The target is the molybdopterin synthase catalytic subunit from Archaea.

Target sequence: MIRVSNEDFNIDVETKALLKNHPEIGGLVNFVGVVRNVGYNKGVEKEAEFIEFECYEQMASKKLEELKNRAIEKFNIIDATLIHRIGTLKVGDNIVLIVVGAKHRKEAFLACEYLIDSLKEEVPIWKKEFSKDGSYWVEQH

Starting binder sequence: RVLTVADFRETTREQIGEHFLRIKYTAPSGEVRYADLFVTPSDPPEMIRTVAEWDLDFQLRYAAVQ

This is the structural model for those sequences.
């Protein structure tokens, strides 16, 4: 399942949903990205206040679906859920959830790492980080 | 004074490595901006254009705030 939304996600709900659809899953891995209290602005570490995420949802959803399908084929996993939040997120807020279900643990770990690394490279989601000193910077894809 | 996407036109497209397309946008002032996009053969040209313009718009809004 793929979702791009301003709504928060529930890790337990999404994990149970994946397991319910696939009783053959014997290994499950999740990754949760969260907003840290620090960020880098021009190579200088600054105290973070909040982050804004934007995307073209149609293209972001297309890229996420293709990425999920590619990982299923590449690692022979059973299924994955990819959720990325958009909008304004504060320190400690959830950003991204990846849930991987596989027969065994090895492919689940490998696919999960592949998915988060590839998501950051391939999916057109823009991030604007705001520091407590009033400065901000953007990350381009 | 404040540039928008409409002030820019695409002047070149360049494949960068295996997976990225660099689109060069130029304004009448000579100002240049780049959109670097991960692309595959399955991406429709109109979606590539739309996401590239989103990237340009995002860059321009950031510059206007700073």
């Amino acid at each position: 399942m793929i979702r791009v939304s301003n709504e928060d996600f529930n890790i337990d709900v999404e994990t149970k949903a994946l397991l319910k659809n696939h009783p053959e899953i014997g290994g499950l891995v999740n990754f949760v990205g969260v907003v840290r209290n620090v960020g880098y602005n021009k190579g200088v570490e600054k105290e973070a206040e909040f982050i804004e995420f934007e995307c073209y949802e149609q293209m972001a959803s297309k890229k996420l679906e293709e990425l999920k399908n590619r990982a299923i084929e590449k690692f022979n996993i059973i299924d994955a859920t990819l959720i990325h939040r958009i909008g304004t997120l504060k320190v400690g807020d959830n950003i991204v959830l990846i849930v991987v279900g596989a027969k065994h643990r090895k492919e689940a770990f490998l696919a999960c790492e592949y998915l988060i690394d590839s998501l950051k490279e391939e999916v057109p989601i823009w991030k604007k980080e705001f520091s407590k000193d009033g400065s901000y910077w953007v990350e381009q894809h | 004074r404040v540039l928008t996407v409409a002030d820019f036109r695409e002047t070149t497209r360049e494949q960068i490595g295996e997976h990225f397309l660099r689109i060069k946008y130029t304004a009448p002032s000579g100002e240049v901006r780049y959109a670097d996009l991960f692309v595959t053969p399955s991406d429709p040209p109109e979606m590539i254009r739309t996401v590239a313009e989103w990237d340009l718009d995002f860059q321009l809004r950031y510059a206007a705030v700073q």

All structures and effects on binding described here are computed predictions, not measurements.

Once D43M is introduced into the binder, its predicted interaction with the target weakens sharply. In the parent sequence, the best design so far, loop residue D43 forms salt bridges with the target's K62 and K63, despite lying near its E66. Methionine cannot pair with these charges, which may explain why the variant has no reliable bound position.

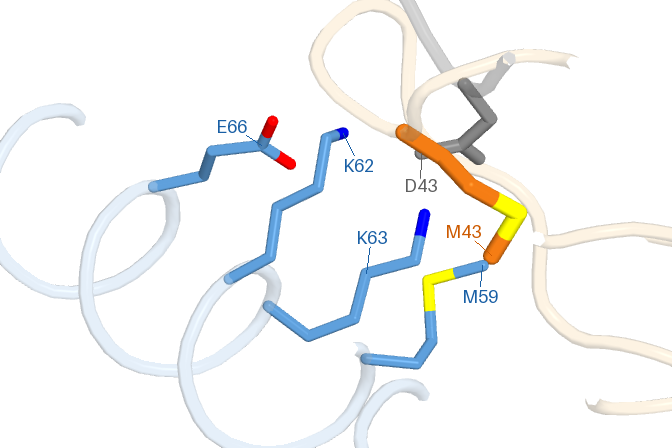
D43M overlaid on the parent's pose, with the old side chain gray, the new one orange, and target M59, K62, K63 and E66 blue. Each close-up shows one of several predicted models, with close polar atoms joined by dashes; a bond that most other predictions lack is treated as absent in the text.

When S42R and R61K are put into the binder, predicted affinity falls steeply. The parent's loop residue S42 hydrogen-bonds to target K62 and E66, while its helical R61 forms a salt bridge with target E54. The variant cannot be placed with confidence, and neither substitution can be blamed separately.

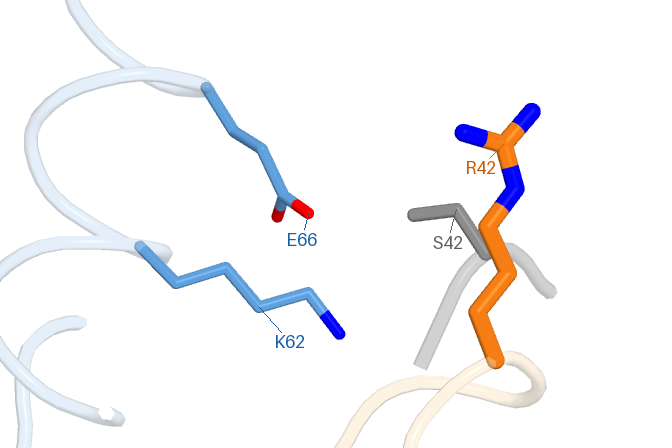
S42R beside target K62 and E66.

Against the target, the Y62N variant is predicted to perform better than the parent sequence. This helix position gives up a backbone hydrogen bond to target Y136 and keeps its contact with V138, while the asparagine packs against target K128 and hydrogen-bonds to it. A compact amide plausibly suits the neighboring lysine. Y62N is carried forward.

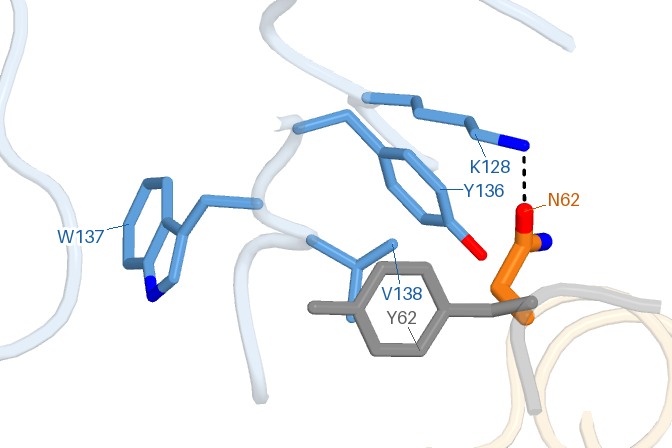
Y62N with target K128, Y136, W137 and V138.

The modelled outcome of F38P with D55L is a loss of binding. The parent's F38, on the third strand, makes a backbone hydrogen bond to target K63 and touches E122, while its helical D55 hydrogen-bonds to target W126. Proline may distort the strand, and leucine has no polar group, but the pose is uncertain and the effects cannot be separated.

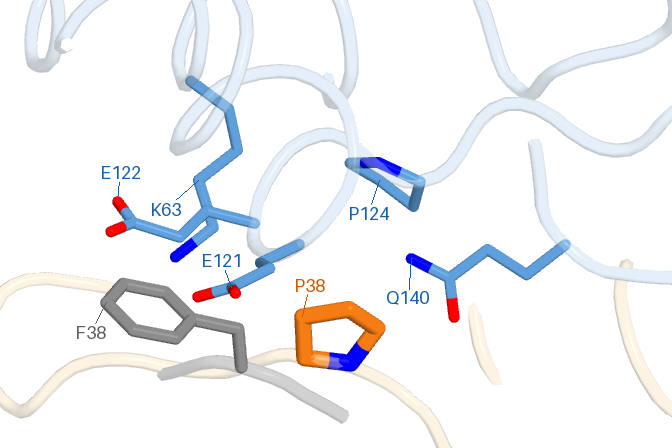
F38P with target K63, E121, E122 and P124.

For V51W, the prediction is a large gain in affinity. The binder's helical V51 rests against target Y56, M59, P124 and W126. Tryptophan keeps these partners and also reaches K63, suggesting that its broad ring fills a largely nonpolar patch that valine only partly covers. V51W joins the parent sequence.

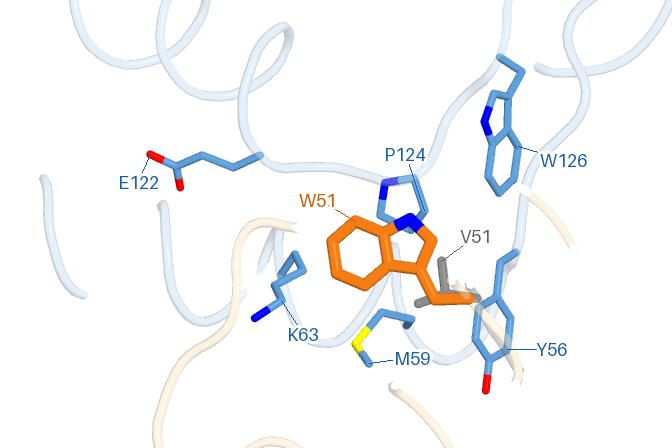
V51W among target Y56, M59, K63, P124 and W126.

The D43I variant's computed binding is far weaker than that of the parent sequence. Binder D43 now touches target M59 as well as pairing with K62 and K63. Isoleucine might suit the methionine but offers the lysines no charge, and no dependable pose emerges.

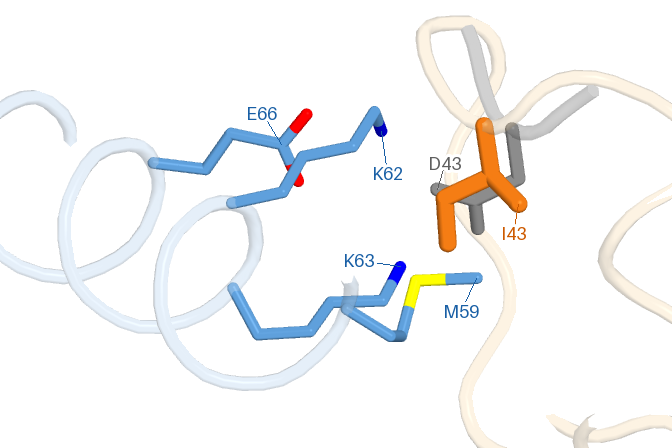
D43I overlaid on the parent's pose, near target M59, K62, K63 and E66.

Once F20R and W54Y are introduced, the predicted interaction strengthens. On the binder's second strand, F20 only grazes target E121, whereas arginine hydrogen-bonds to that residue's backbone. In the helix, Y54 retains the tryptophan's packing against target Y56 and W126 but leaves C55. Binder S42 also gains a backbone hydrogen bond to target K62. The credit cannot be divided, and both substitutions are carried forward.

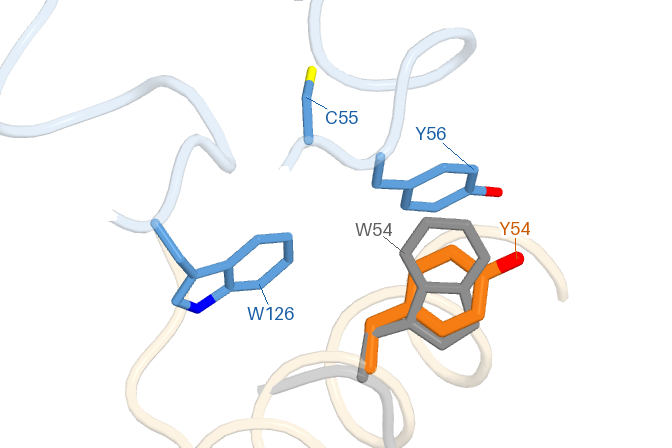
W54Y with target C55, Y56 and W126.

When Y54F is put into the binder, predicted affinity holds. Either ring lies against target Y56 and W126, so the hydroxyl appears to add little. The parent sequence keeps its tyrosine.

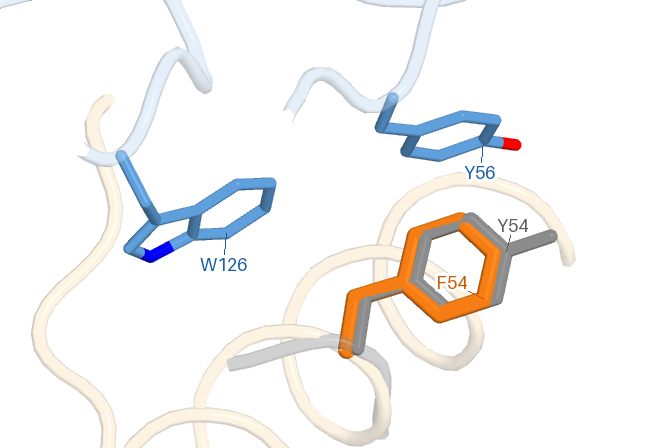
Y54F beside target Y56 and W126.

Against the target, the design combining T50K and D55L is expected to perform worse than the parent sequence. Binder position 50 still touches target Y56, and L55 still touches target W126, but the hydrogen bond to that tryptophan disappears. New contacts elsewhere, including binder F58 against target K128, do not compensate. The missing bond is a possible cause, although the lysine may also contribute.

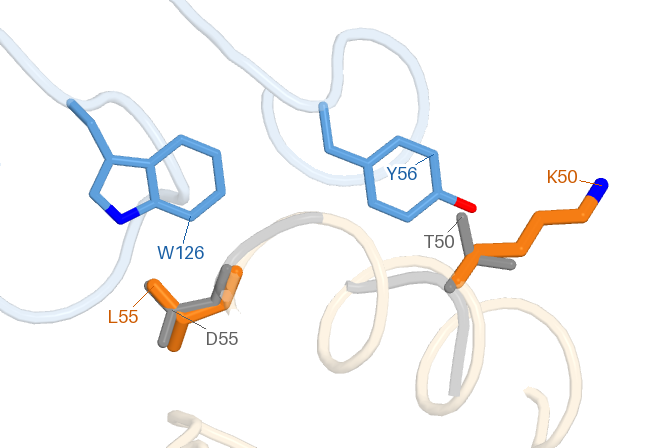
T50K and D55L with target Y56 and W126.

The predicted outcome of D55K alone is a loss in engagement of the target. Lysine stays against target W126 but hydrogen-bonds to the backbone of H141 instead. Aspartate can accept a hydrogen bond from an indole NH, which neither a lysine nor a leucine side chain can do. That difference would fit the losses in the D55L designs as well.

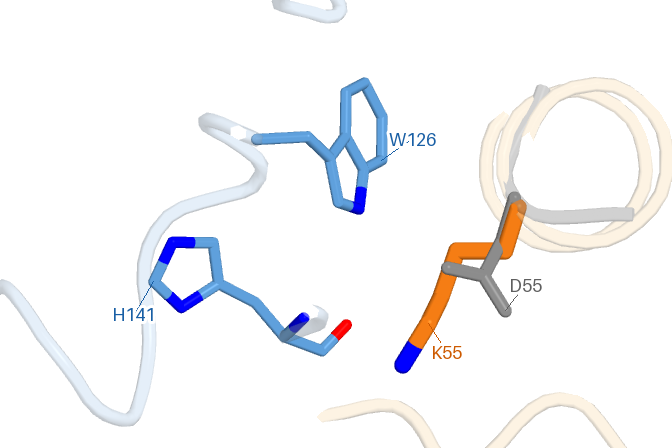
D55K with target W126 and H141.

W51I reads as a large loss in predicted affinity. Isoleucine retains target M59 and P124 but no longer reaches Y56, K63 or W126. Nearby, binder F38 stops packing against target K63, and binder S42 loses its hydrogen bonds to target K62. Hydrophobic character alone seems insufficient without the reach of the indole ring.

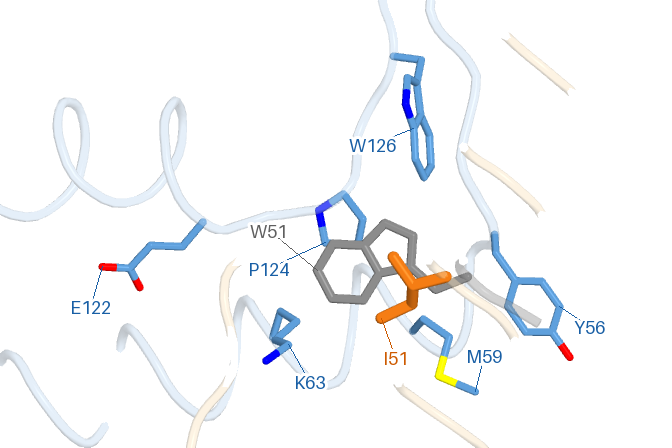
W51I among target Y56, M59, K63, P124 and W126.

For the S42Q variant, modelled binding is on par with that of the parent sequence. Glutamine keeps the backbone hydrogen bond to target K62 but loses the serine's side-chain bonds to K62 and E66. Those bonds appear dispensable, perhaps because water can satisfy the same groups. The parent retains S42.

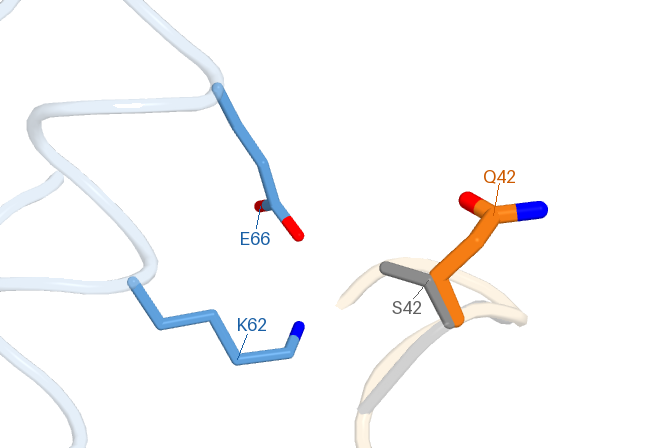
S42Q beside target K62 and E66.

Once D43G and F58P are introduced, the computed interaction weakens greatly, leaving no well-defined complex. Glycine removes the carboxylate that pairs with target K62 and K63. Proline removes a ring that lies across target E54, W126 and V138, and it may also kink the binder's helix. Either change could account for the loss.

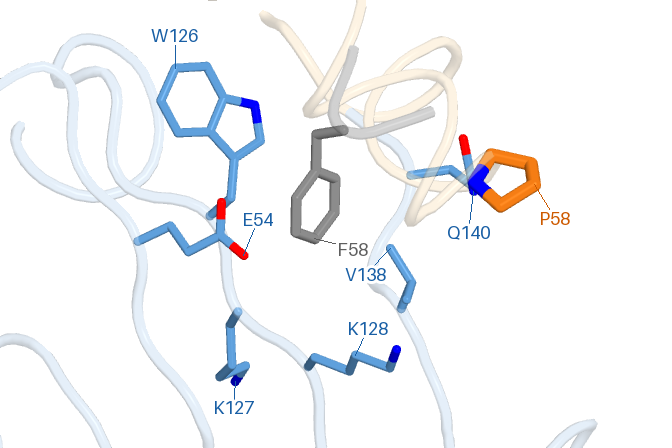
F58P overlaid on the parent's pose, near target E54, W126, K128 and V138.

When R20V is put into the binder, expected affinity stays about the same. Valine loses the hydrogen bond to the backbone of target E121 and makes no lasting contact of its own. That bond therefore seems to matter little, which hints that W54Y contributed to the earlier joint gain without establishing it. R20 stays in the parent sequence.

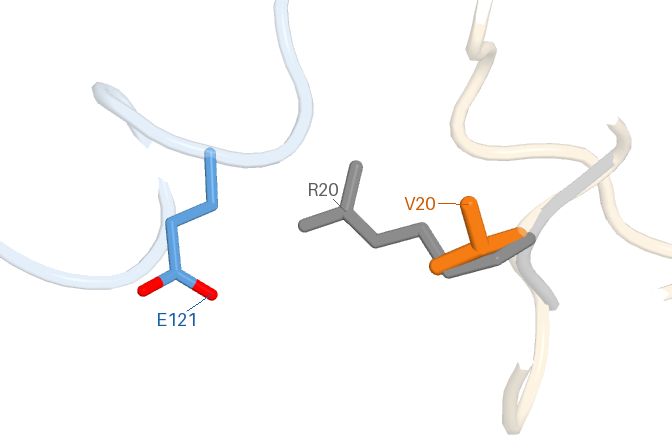
R20V near target E121.

Against the target, the W51V variant performs far worse than the parent sequence in the prediction. Valine still touches target Y56, M59, P124 and W126, but contact with K63 is lost, as is the backbone hydrogen bond from binder F38 to that lysine. The reversal mirrors the earlier gain and suggests that how fully a side chain covers this patch matters even when most of its partners stay the same.

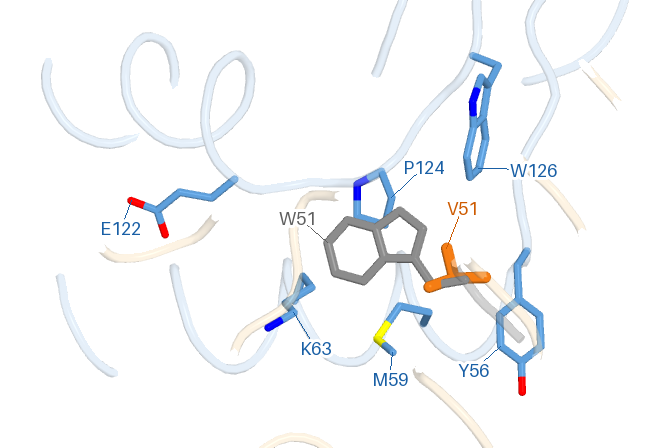
W51V among target Y56, M59, K63, P124 and W126.

The outcome of F38L is a large loss in modelled binding. Leucine preserves the backbone hydrogen bond to target K63 and the contact with E122, but no longer packs against K63. A flat aromatic face probably supports the lysine's long aliphatic stem better than a branched side chain does.

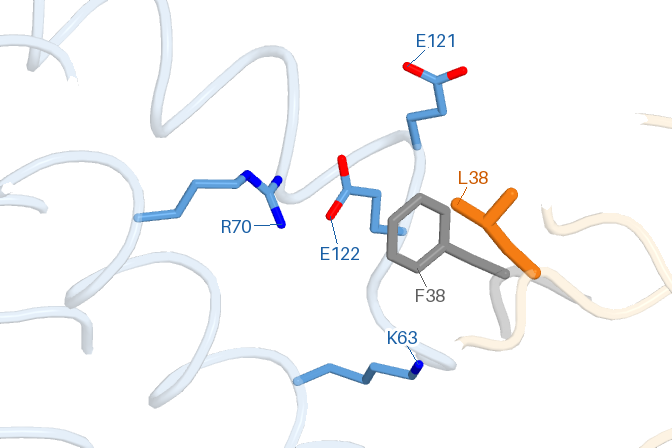
F38L with target K63, R70, E121 and E122.

For T50W together with W51E, the prediction is a steep drop in affinity. Binder W50 touches target Y56 just as threonine does, while E51 keeps only target M59 and P124. Packing of binder F38 against target K63 and bonding of binder S42 to target K62 also lapse. A charge on this nonpolar patch is probably costly, although the design does not separate that cost from any effect of T50W.

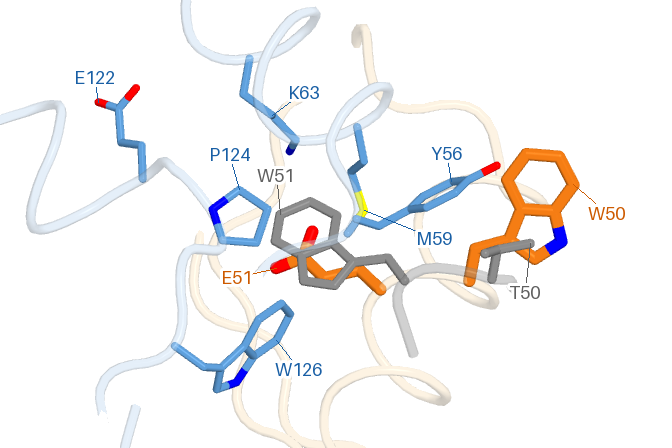
T50W and W51E with target Y56, M59, K63, P124 and W126.

The D43N variant's predicted binding is far weaker than that of the parent sequence, and its placement is uncertain. Asparagine nearly matches aspartate in size and can still form hydrogen bonds, but it cannot form salt bridges with target K62 and K63. Taken with the methionine and isoleucine designs, this points to the negative charge as the important feature.

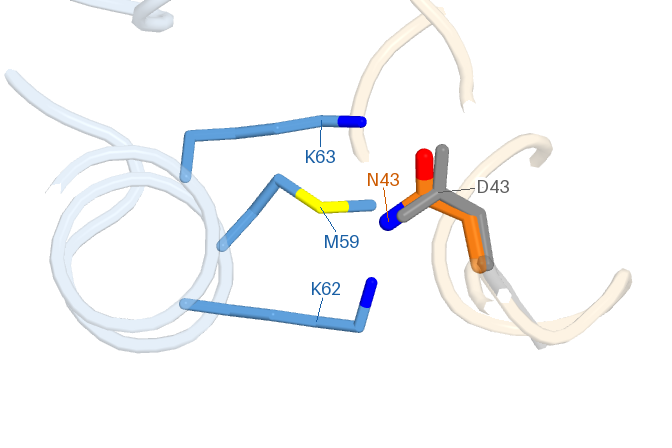
D43N overlaid on the parent's pose, near target M59, K62 and K63.

Once Q66Y is introduced, the predicted interaction persists essentially unaltered. The binder's terminal glutamine rests against target Y136, whereas tyrosine only brushes target K42. The end of the chain appears to contribute little either way, and the substitution is not kept.

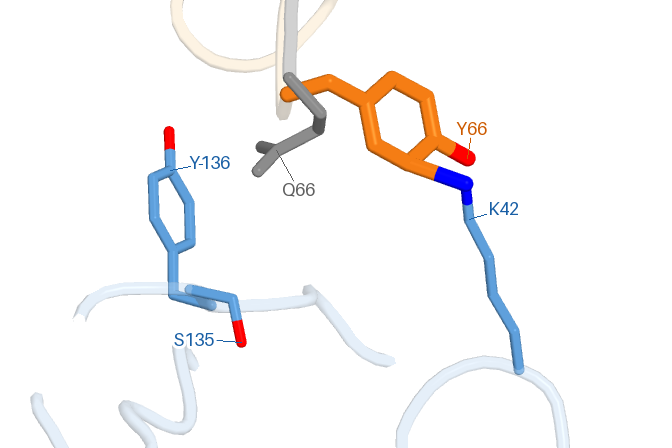
Q66Y with target K42, S135 and Y136.

The best design overall carries F20R, V51W, W54Y and Y62N. It is predicted to bind far better than the starting sequence, with a confidently modelled interface.

Final binder sequence: RVLTVADFRETTREQIGEHRLRIKYTAPSGEVRYADLFVTPSDPPEMIRTWAEYDLDFQLRNAAVQ

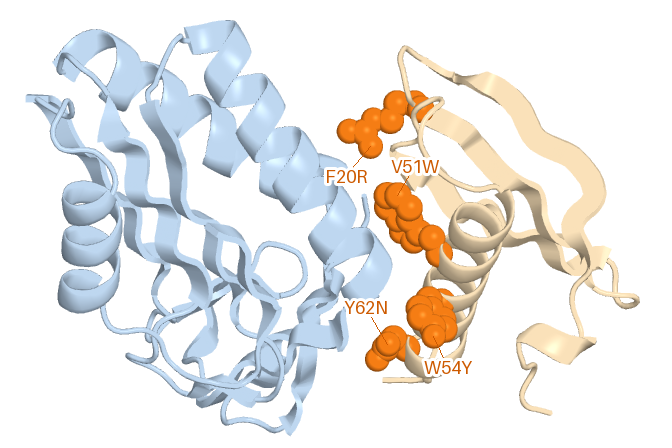
The final complex, with the target pale blue, the binder pale orange, and the side chains that differ from the start as orange spheres.

The predictions favor a binder that covers the target's Y56, M59, P124 and W126 with a helix while engaging K62 and K63 from a loop and a strand. The clearest preferences in the binder are tryptophan at 51, negatively charged aspartate at 43 and phenylalanine at 38, all of which meet target K63. Along the helix, the predictions also favor a hydrogen-bond acceptor such as aspartate at 55, tyrosine or phenylalanine at 54, and asparagine over tyrosine at 62. Binder F58 and R61 contact the target's strands and are reasonable to retain, although neither is varied alone. Positions 20, 42 and 66 tolerate the single substitutions examined.

The changes to avoid, by these predictions, are a neutral residue at 43, a smaller or charged side chain at 51, leucine at 38 and loss of the acceptor at 55. Proline in the contacting strand or helix is also suspect, though it appears only alongside other substitutions.